# Designing a minibinder for the molybdopterin synthase catalytic subunit

A tryptophan on a strand of the target, the catalytic subunit of molybdopterin synthase from Actinomycetes, meets both helices of a 67-residue minibinder. The site also includes a second tryptophan, a proline-containing loop and a helix with both hydrophobic and acidic side chains. All structures and binding effects described here are computed, and none is measured.

Target sequence: MSADIVTGITDEPLDASALISSARRDTCGAVASFIGVVRNHDGGESVDAIEYSCHPSSQQILRDIVSEMRDRPGVHRIVAWHRVGHLGIGEDAMVVAVAAEHRAQAFRAVEAIVEDVKAKLPIWKKQELTDGSHNWSGL

Starting binder: SKKTEKEIIEASLKFIKEQGKHFLRALAYHLEQSKDRPEKSAEEIIKEFVEFFIGMLKEFVKDFIKQ

Predicted structure:
């Protein structure tokens, strides 16, 4: 059985509670999630904000990454969203939620999805540092 | 403050080395996924990705000089 998949890239704020709750299924005893949050520091530097930008193919690439997880045993639903644009401290950049029959299946799928997104999704961030300078990095 | 040409080159090299790895991994993945789904040619995909990356590099350099 293939999992139900919902993915998206948006410039609107993410509602992590709603996204995680939407993953629930009567057939699943576990929901595992990851929230990627903008921190006030990175690499010893103070960070004020992050500007995320993405290649236009990111919508399809995120769906492709998540679709590789469709046939994992016991995984029934996957929800994965990434926000782009200007984010302040404490705002959610990414939300992943996996519903699975058992907790190990859910944890392993969440970890795999997050690692693949960081490696393969063509999203870059420009960190706006407190001293007025910028750092650029991938995910 | 005023940036020397040496500083600009060094910053540009760092950007290319660090962000180029991510760029190449993302491009390679997208090309692999596109093999069985020919909406765009490989040439078109590569061109679009390269133009995007060069655009980011240009913006990075402009920002670096202004800082």
């Amino acid at each position: 059985m293939s999992a139900d998949i919902v993915t998206g890239i948006t410039d609107e704020p993410l509602d992590a509670s709603a996204l995680i709750s939407s993953a629930r299924r009567d057939t699943c005893g576990a929901v595992a999630s990851f929230i990627g949050v903008v921190r006030n520091h990175d690499g010893g530097e103070s960070v004020d904000a992050i500007e995320y930008s993405c290649h236009p193919s990111s919508q399809q690439i995120l769906r492709d990454i998540v679709s590789e997880m469709r046939d994992r045993p016991g995984v029934h639903r996957i929800v994965a969203w990434h926000r782009v644009g200007h984010l302040g401290i404490g705002e959610d950049a990414m939300v992943v939620a996996v519903a699975a029959e058992h907790r190990a299946q859910a944890f392993r799928a969440v970890e795999a999805i997050v690692e693949d997104v960081k490696a393969k999704l063509p999203i870059w961030k420009k960190q706006e540092l407190t001293d007025g300078s910028h750092n650029w990095s991938g995910l | 403050s005023k940036k020397t040409e040496k500083e600009i080159i060094e910053a540009s090299l760092k950007f290319i080395k660090e962000q180029g790895k991510h760029f190449l991994r993302a491009l390679a993945y997208h090309l692999e996924q596109s093999k069985d789904r020919p909406e765009k040619s490989a040439e078109e995909i590569i061109k679009e990705f390269v133009e995007f990356f060069i655009g980011m590099l240009k913006e990075f350099v402009k920002d670096f000089i202004k800082q």

Each step makes replacements in the parent sequence, the best binder so far, and they carry forward only if the prediction improves.

## The first helix and its surroundings

Step 1. Binder Q19, in the first helix, hydrogen-bonds to the backbone of target W136 and G138 and rests against S137. Is Q19→E worth synthesizing for tighter binding?

Result: Probably not; predicted binding looks unchanged. The glutamate keeps the S137 and G138 contacts and trades the W136 bond for one to target W124, apparently an even exchange.

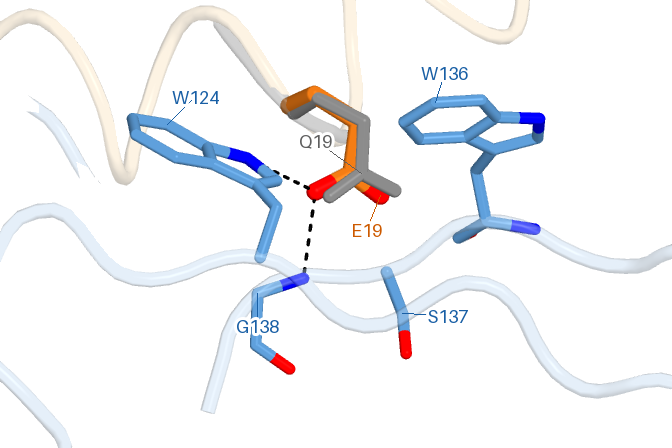
Q19→E near target W124, W136, S137 and G138, with the old side chain gray, the new one orange and target residues blue. These views use one predicted model apiece and draw its polar contacts as dashes; the discussion ignores those that don't recur across predictions.

Step 2. Binder Y29, in the first helix, lies against target I61, D64, I65, E68 and K120, hydrogen-bonding to E68 and the backbone of D64 and I65. Does Y29→D affect binding?

Result: It seems to: predicted binding weakens greatly, and the complex can no longer be modelled reliably. Aspartate probably fails to fill the ring's space while bringing negative charge toward the target's acidic residues.

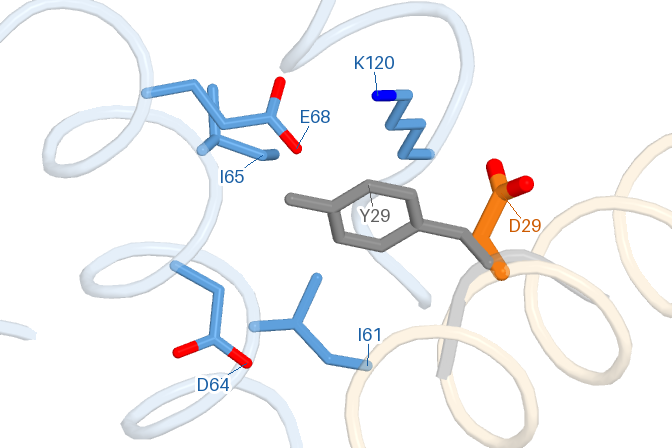
Y29→D near target I61, D64, I65, E68 and K120.

Step 3. In the first helix, binder A26 touches target P122, while binder Q33 touches target D64 and hydrogen-bonds to E68. Is A26→S/Q33→K predicted to bind more tightly or more loosely than the parent sequence?

Result: More tightly, and it becomes the parent sequence. Serine keeps the proline contact and adds a hydrogen bond to the target's K120 backbone. Lysine stays against D64 and forms a salt bridge with E68. Either or both could account for the gain.

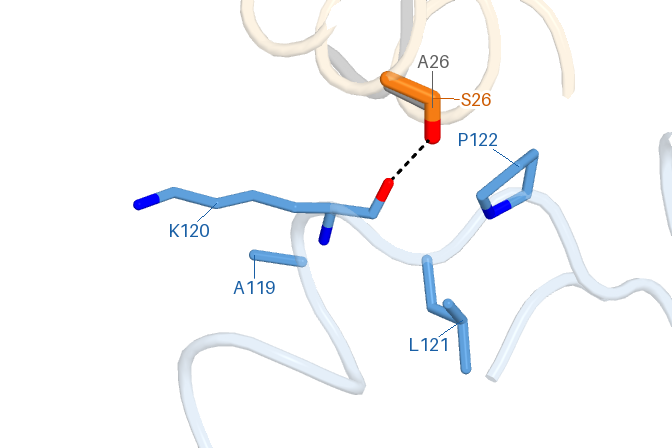
A26→S near target A119, K120, L121 and P122.

Step 4. Binder F15 in the first helix and E59 in the second both touch target W136, and the glutamate forms a salt bridge with target K126. Would F15→V/E59→I bind more weakly or more strongly than the parent sequence?

Result: More weakly, the prediction says. Valine has no lasting target contact, and isoleucine reaches W136 but cannot form the salt bridge. Both losses are plausible causes.

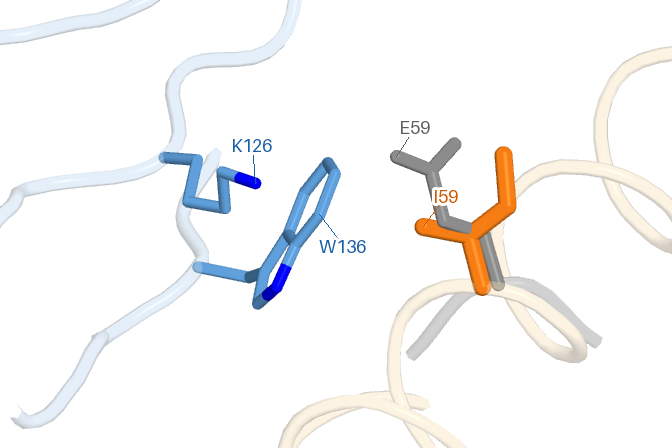
E59→I near target K126 and W136.

Step 5. Binder S26 sits against target P122 and bonds to the K120 backbone. Where does S26→N land relative to the parent sequence?

Result: Below it in predicted binding, with no dependable bound structure. Since alanine and serine both fit, asparagine may be too large here.

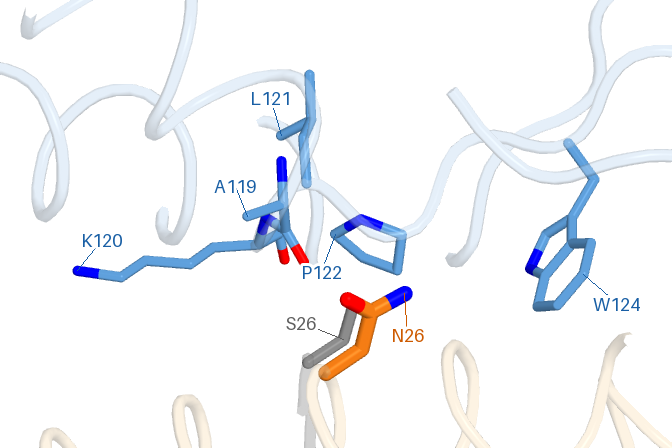
S26→N near target K120, L121, P122 and W124.

## Both helices along the target's loops and strands

Step 6. Binder Y29 lies between the target's acidic helix and K120, while binder E48, in the second helix, only grazes target H55. How does Y29→R/E48→D compare with the parent sequence?

Result: It is predicted to underperform by a wide margin, and no trustworthy binding arrangement emerges. Step 2 makes the lost tyrosine the likelier cause, although this pair cannot separate the replacements.

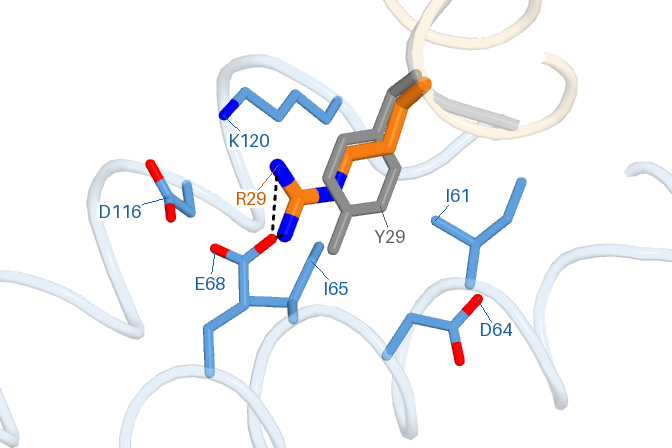
Y29→R near target I61, D64, I65, E68 and K120.

Step 7. In the second helix, binder E48 skims target H55, and binder M56 touches target W124 and W136. Is E48→S/M56→E worth synthesizing for tighter binding?

Result: Probably not; computed binding is about the same. Serine hydrogen-bonds to H55, and glutamate leaves the tryptophans to bond with target S53. Binder H30 and D63 also gain hydrogen bonds, to target S57 and H134 respectively. The new polar contacts may offset the lost packing.

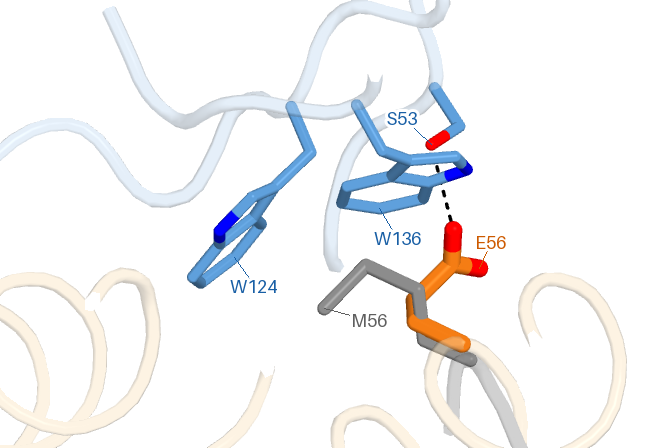
M56→E near target S53, W124 and W136.

Step 8. Binder H22, in the first helix, bonds to the backbone of target A119 and L121 and touches W124 and G138. Binder F52, in the second, covers target C54, H55 and W124. Does H22→R/F52→M affect binding?

Result: It seems to: predicted binding weakens. Arginine bonds to the backbone of target K118, L121 and I123 and touches G138 and L139, while methionine keeps the phenylalanine's partners. Binder R25 and E48 also settle against target K120 and H55 respectively, so the contacts offer no clear explanation.

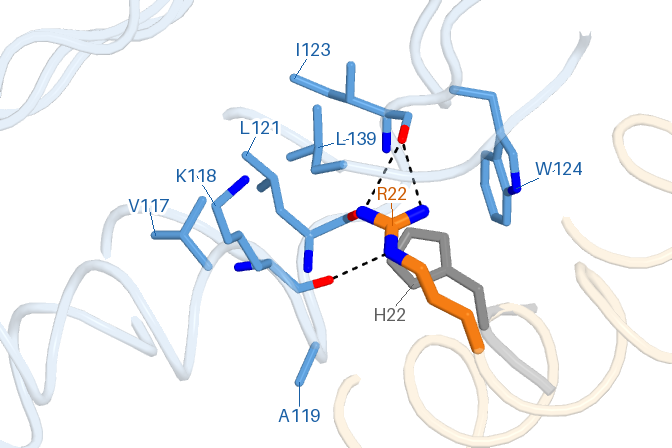
H22→R near target K118, A119, L121, I123, W124 and L139.

Step 9. Binder H22 again starts with its bonds to the target's A119 and L121 backbone. Is H22→R alone predicted to bind more tightly or more loosely than the parent sequence?

Result: Neither; modelled affinity is about equal. Arginine makes the same contacts as in step 8, which points to F52→M as the liability there. A flat ring probably covers that patch better than flexible methionine.

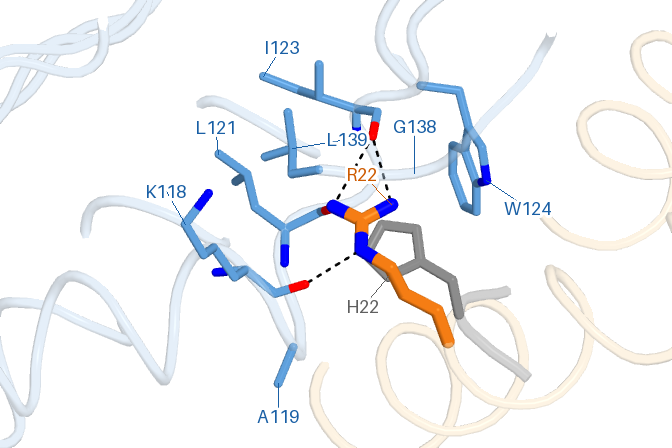
H22→R near target K118, L121, I123, G138 and L139.

Step 10. Binder Q19 now hydrogen-bonds to target W124 and the G138 backbone, and touches W124 and S137. Binder F23, a turn along the first helix, also meets W124. Would Q19→E/F23→L bind more weakly or more strongly than the parent sequence?

Result: More strongly, by prediction, and both replacements carry forward. Their contact partners are unchanged, leaving the gain unexplained. Step 1 hints that leucine contributes, perhaps by fitting the tryptophan better, but that step had a different parent sequence.

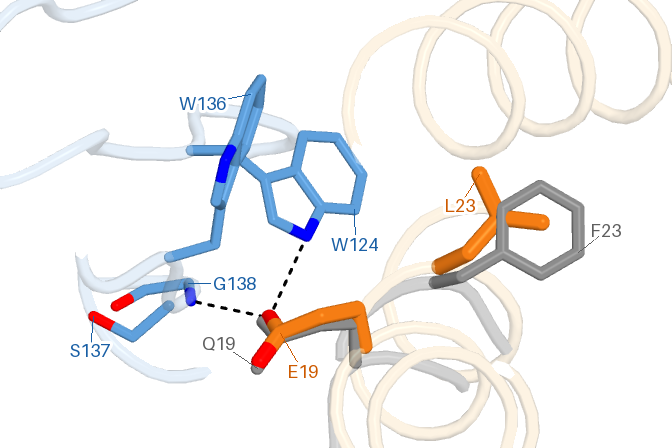
Q19→E/F23→L near target W124, W136, S137 and G138.

Step 11. Binder E48 now makes a backbone hydrogen bond with target H55. Where does E48→S land relative to the parent sequence?

Result: Above it in predicted binding, so serine is kept. It hydrogen-bonds to H55, and its short hydroxyl side chain may suit that histidine better. M56→E may have masked this benefit in step 7, though the parent sequence has since changed.

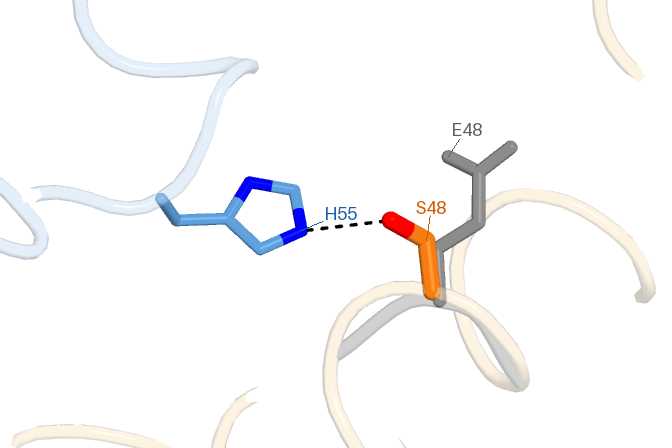
E48→S near target H55.

Step 12. Binder Y29 still contacts target I61, D64, I65, E68 and K120. How does Y29→R alone compare with the parent sequence?

Result: It is predicted to underperform severely. Arginine touches I65 and K120 and forms a salt bridge with E68, but loses I61, D64 and the backbone bonds, and puts positive charge near K120. With both charges faring badly, this spot seems to need tyrosine's neutral ring and hydroxyl.

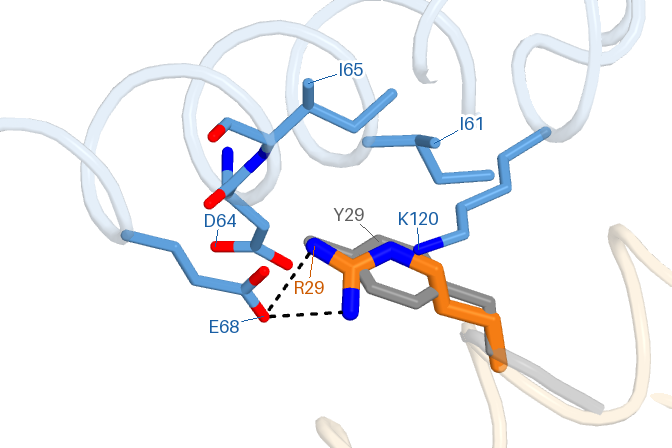
Y29→R near target I61, D64, I65, E68 and K120.

Step 13. Binder H22 now bonds to the target's L121 backbone and leans on W124. Is H22→R worth synthesizing for tighter binding in this parent sequence?

Result: Probably not; predicted binding looks unchanged. Arginine bonds to the target's K118 backbone instead and touches W124, G138 and L139. The cost of ordering a long side chain may cancel the benefit of its reach.

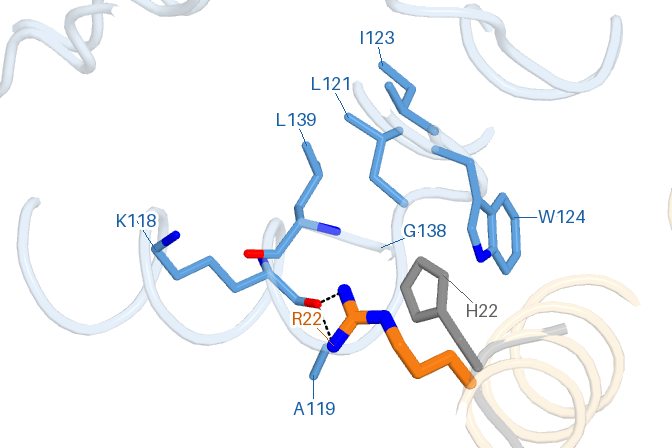
H22→R near target K118, L121, W124, G138 and L139.

Step 14. Binder H22 contacts target L121 and W124, while binder F60, in the second helix, rests on target W136. Does H22→Y/F60→Y affect binding?

Result: It doesn't appear to in the prediction. Both tyrosines retain those contacts. Binder Y22 also touches target A119 and G138, and binder R25 bonds to the A119 backbone. The new rings probably do much the same work as the old.

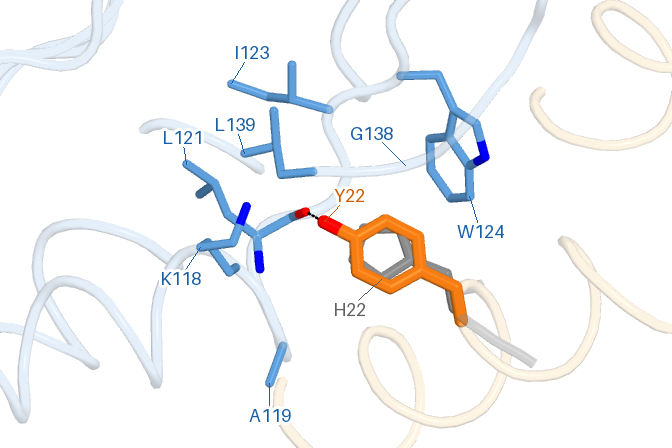
H22→Y near target A119, L121, W124 and G138.

Step 15. In the second helix, binder F49 touches target H55, S57 and P122, and binder M56 spans target W124 and W136. Is F49→L/M56→L predicted to bind more tightly or more loosely than the parent sequence?

Result: More loosely. Binder L56 keeps both tryptophans, but binder L49 and H30 both lose target S57. New contacts from binder H22, F52 and F53, to target I123, S53 and W124 respectively, apparently do not compensate. The shorter side chains may shift how the helices sit, though neither can be blamed alone.

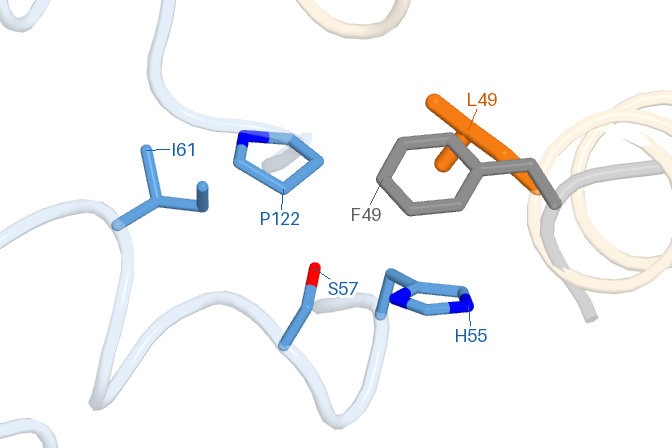
F49→L near target H55, S57, I61 and P122.

## Beyond the rim of the interface

Step 16. Binder S1, in the N-terminal loop, has no persistent contact with the target. Would S1→G bind more weakly or more strongly than the parent sequence?

Result: Probably neither; the predictions are roughly equal. Glycine is also out of reach, which likely explains the indifference. A new hydrogen bond from binder Q67 to target H134 brings no evident benefit.

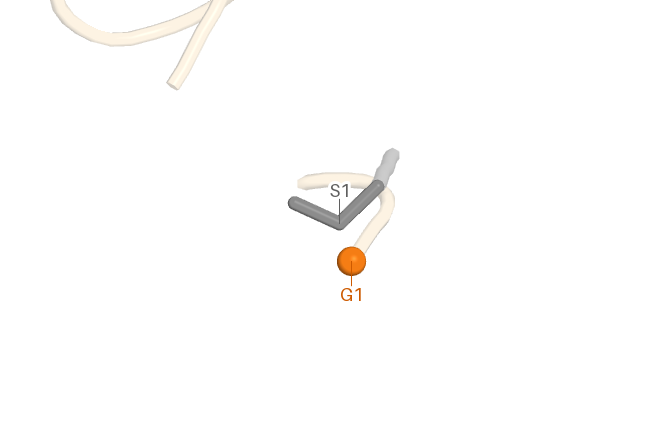
S1→G, with no target residue close enough to draw.

Step 17. Binder A42, in the second helix, does not stably touch the target. Where does A42→K land relative to the parent sequence?

Result: Above it in predicted binding, and lysine is kept. It makes no lasting target contact either, so the contacts do not explain the gain. An effect on the binder's fold or overall charge is possible.

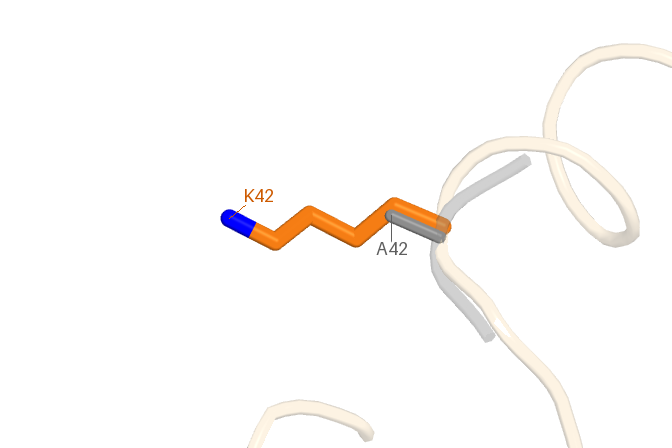
A42→K, with no target residue close enough to draw.

## The whole interface

The best design carries Q19→E/F23→L/A26→S/Q33→K/A42→K/E48→S. It is predicted to bind far better than the starting binder, and its interface is modelled with confidence.

Final binder: SKKTEKEIIEASLKFIKEEGKHLLRSLAYHLEKSKDRPEKSKEEIIKSFVEFFIGMLKEFVKDFIKQ

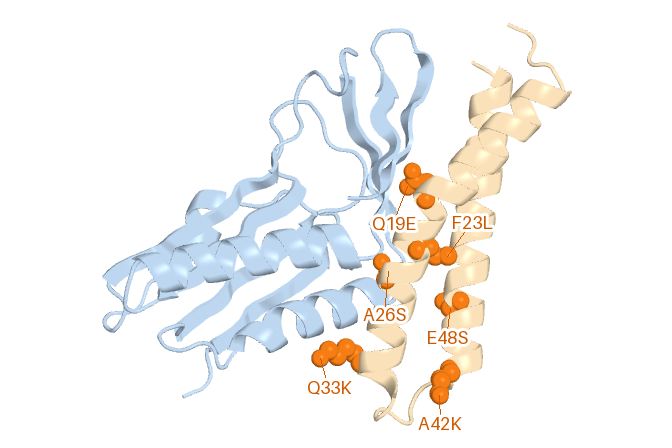
The final complex, with the target pale blue, the binder pale orange and side chains that differ from the start as orange spheres.

The predictions most clearly favor tyrosine at binder position 29, where it combines packing and hydrogen bonding against the target's helix. Positive charge fits nearby, with binder K33 and R37 pairing with target E68 and D64. Along the target's loops, small polar side chains are favored: serine at binder 26 for the K120 backbone, and serine at binder 48 for H55.

Around target W124, W136 and P122, the favored surface is largely hydrophobic, made of binder F15, L23, F49, F52, M56 and F60. Acidic residues edge it, with binder E19 bonding to target W124 and binder E59 and D63 pairing with target K126. Binder position 22 is more tolerant, accepting histidine, arginine or tyrosine, each of which bonds to the target's backbone.

The predictions argue against aspartate or arginine at binder 29, asparagine at 26 and, at least alongside R22, methionine at 52. They also disfavor F15→V/E59→I and F49→L/M56→L, both tested only as pairs, so those aromatic contacts and the salt bridges to target K126 are best left in place.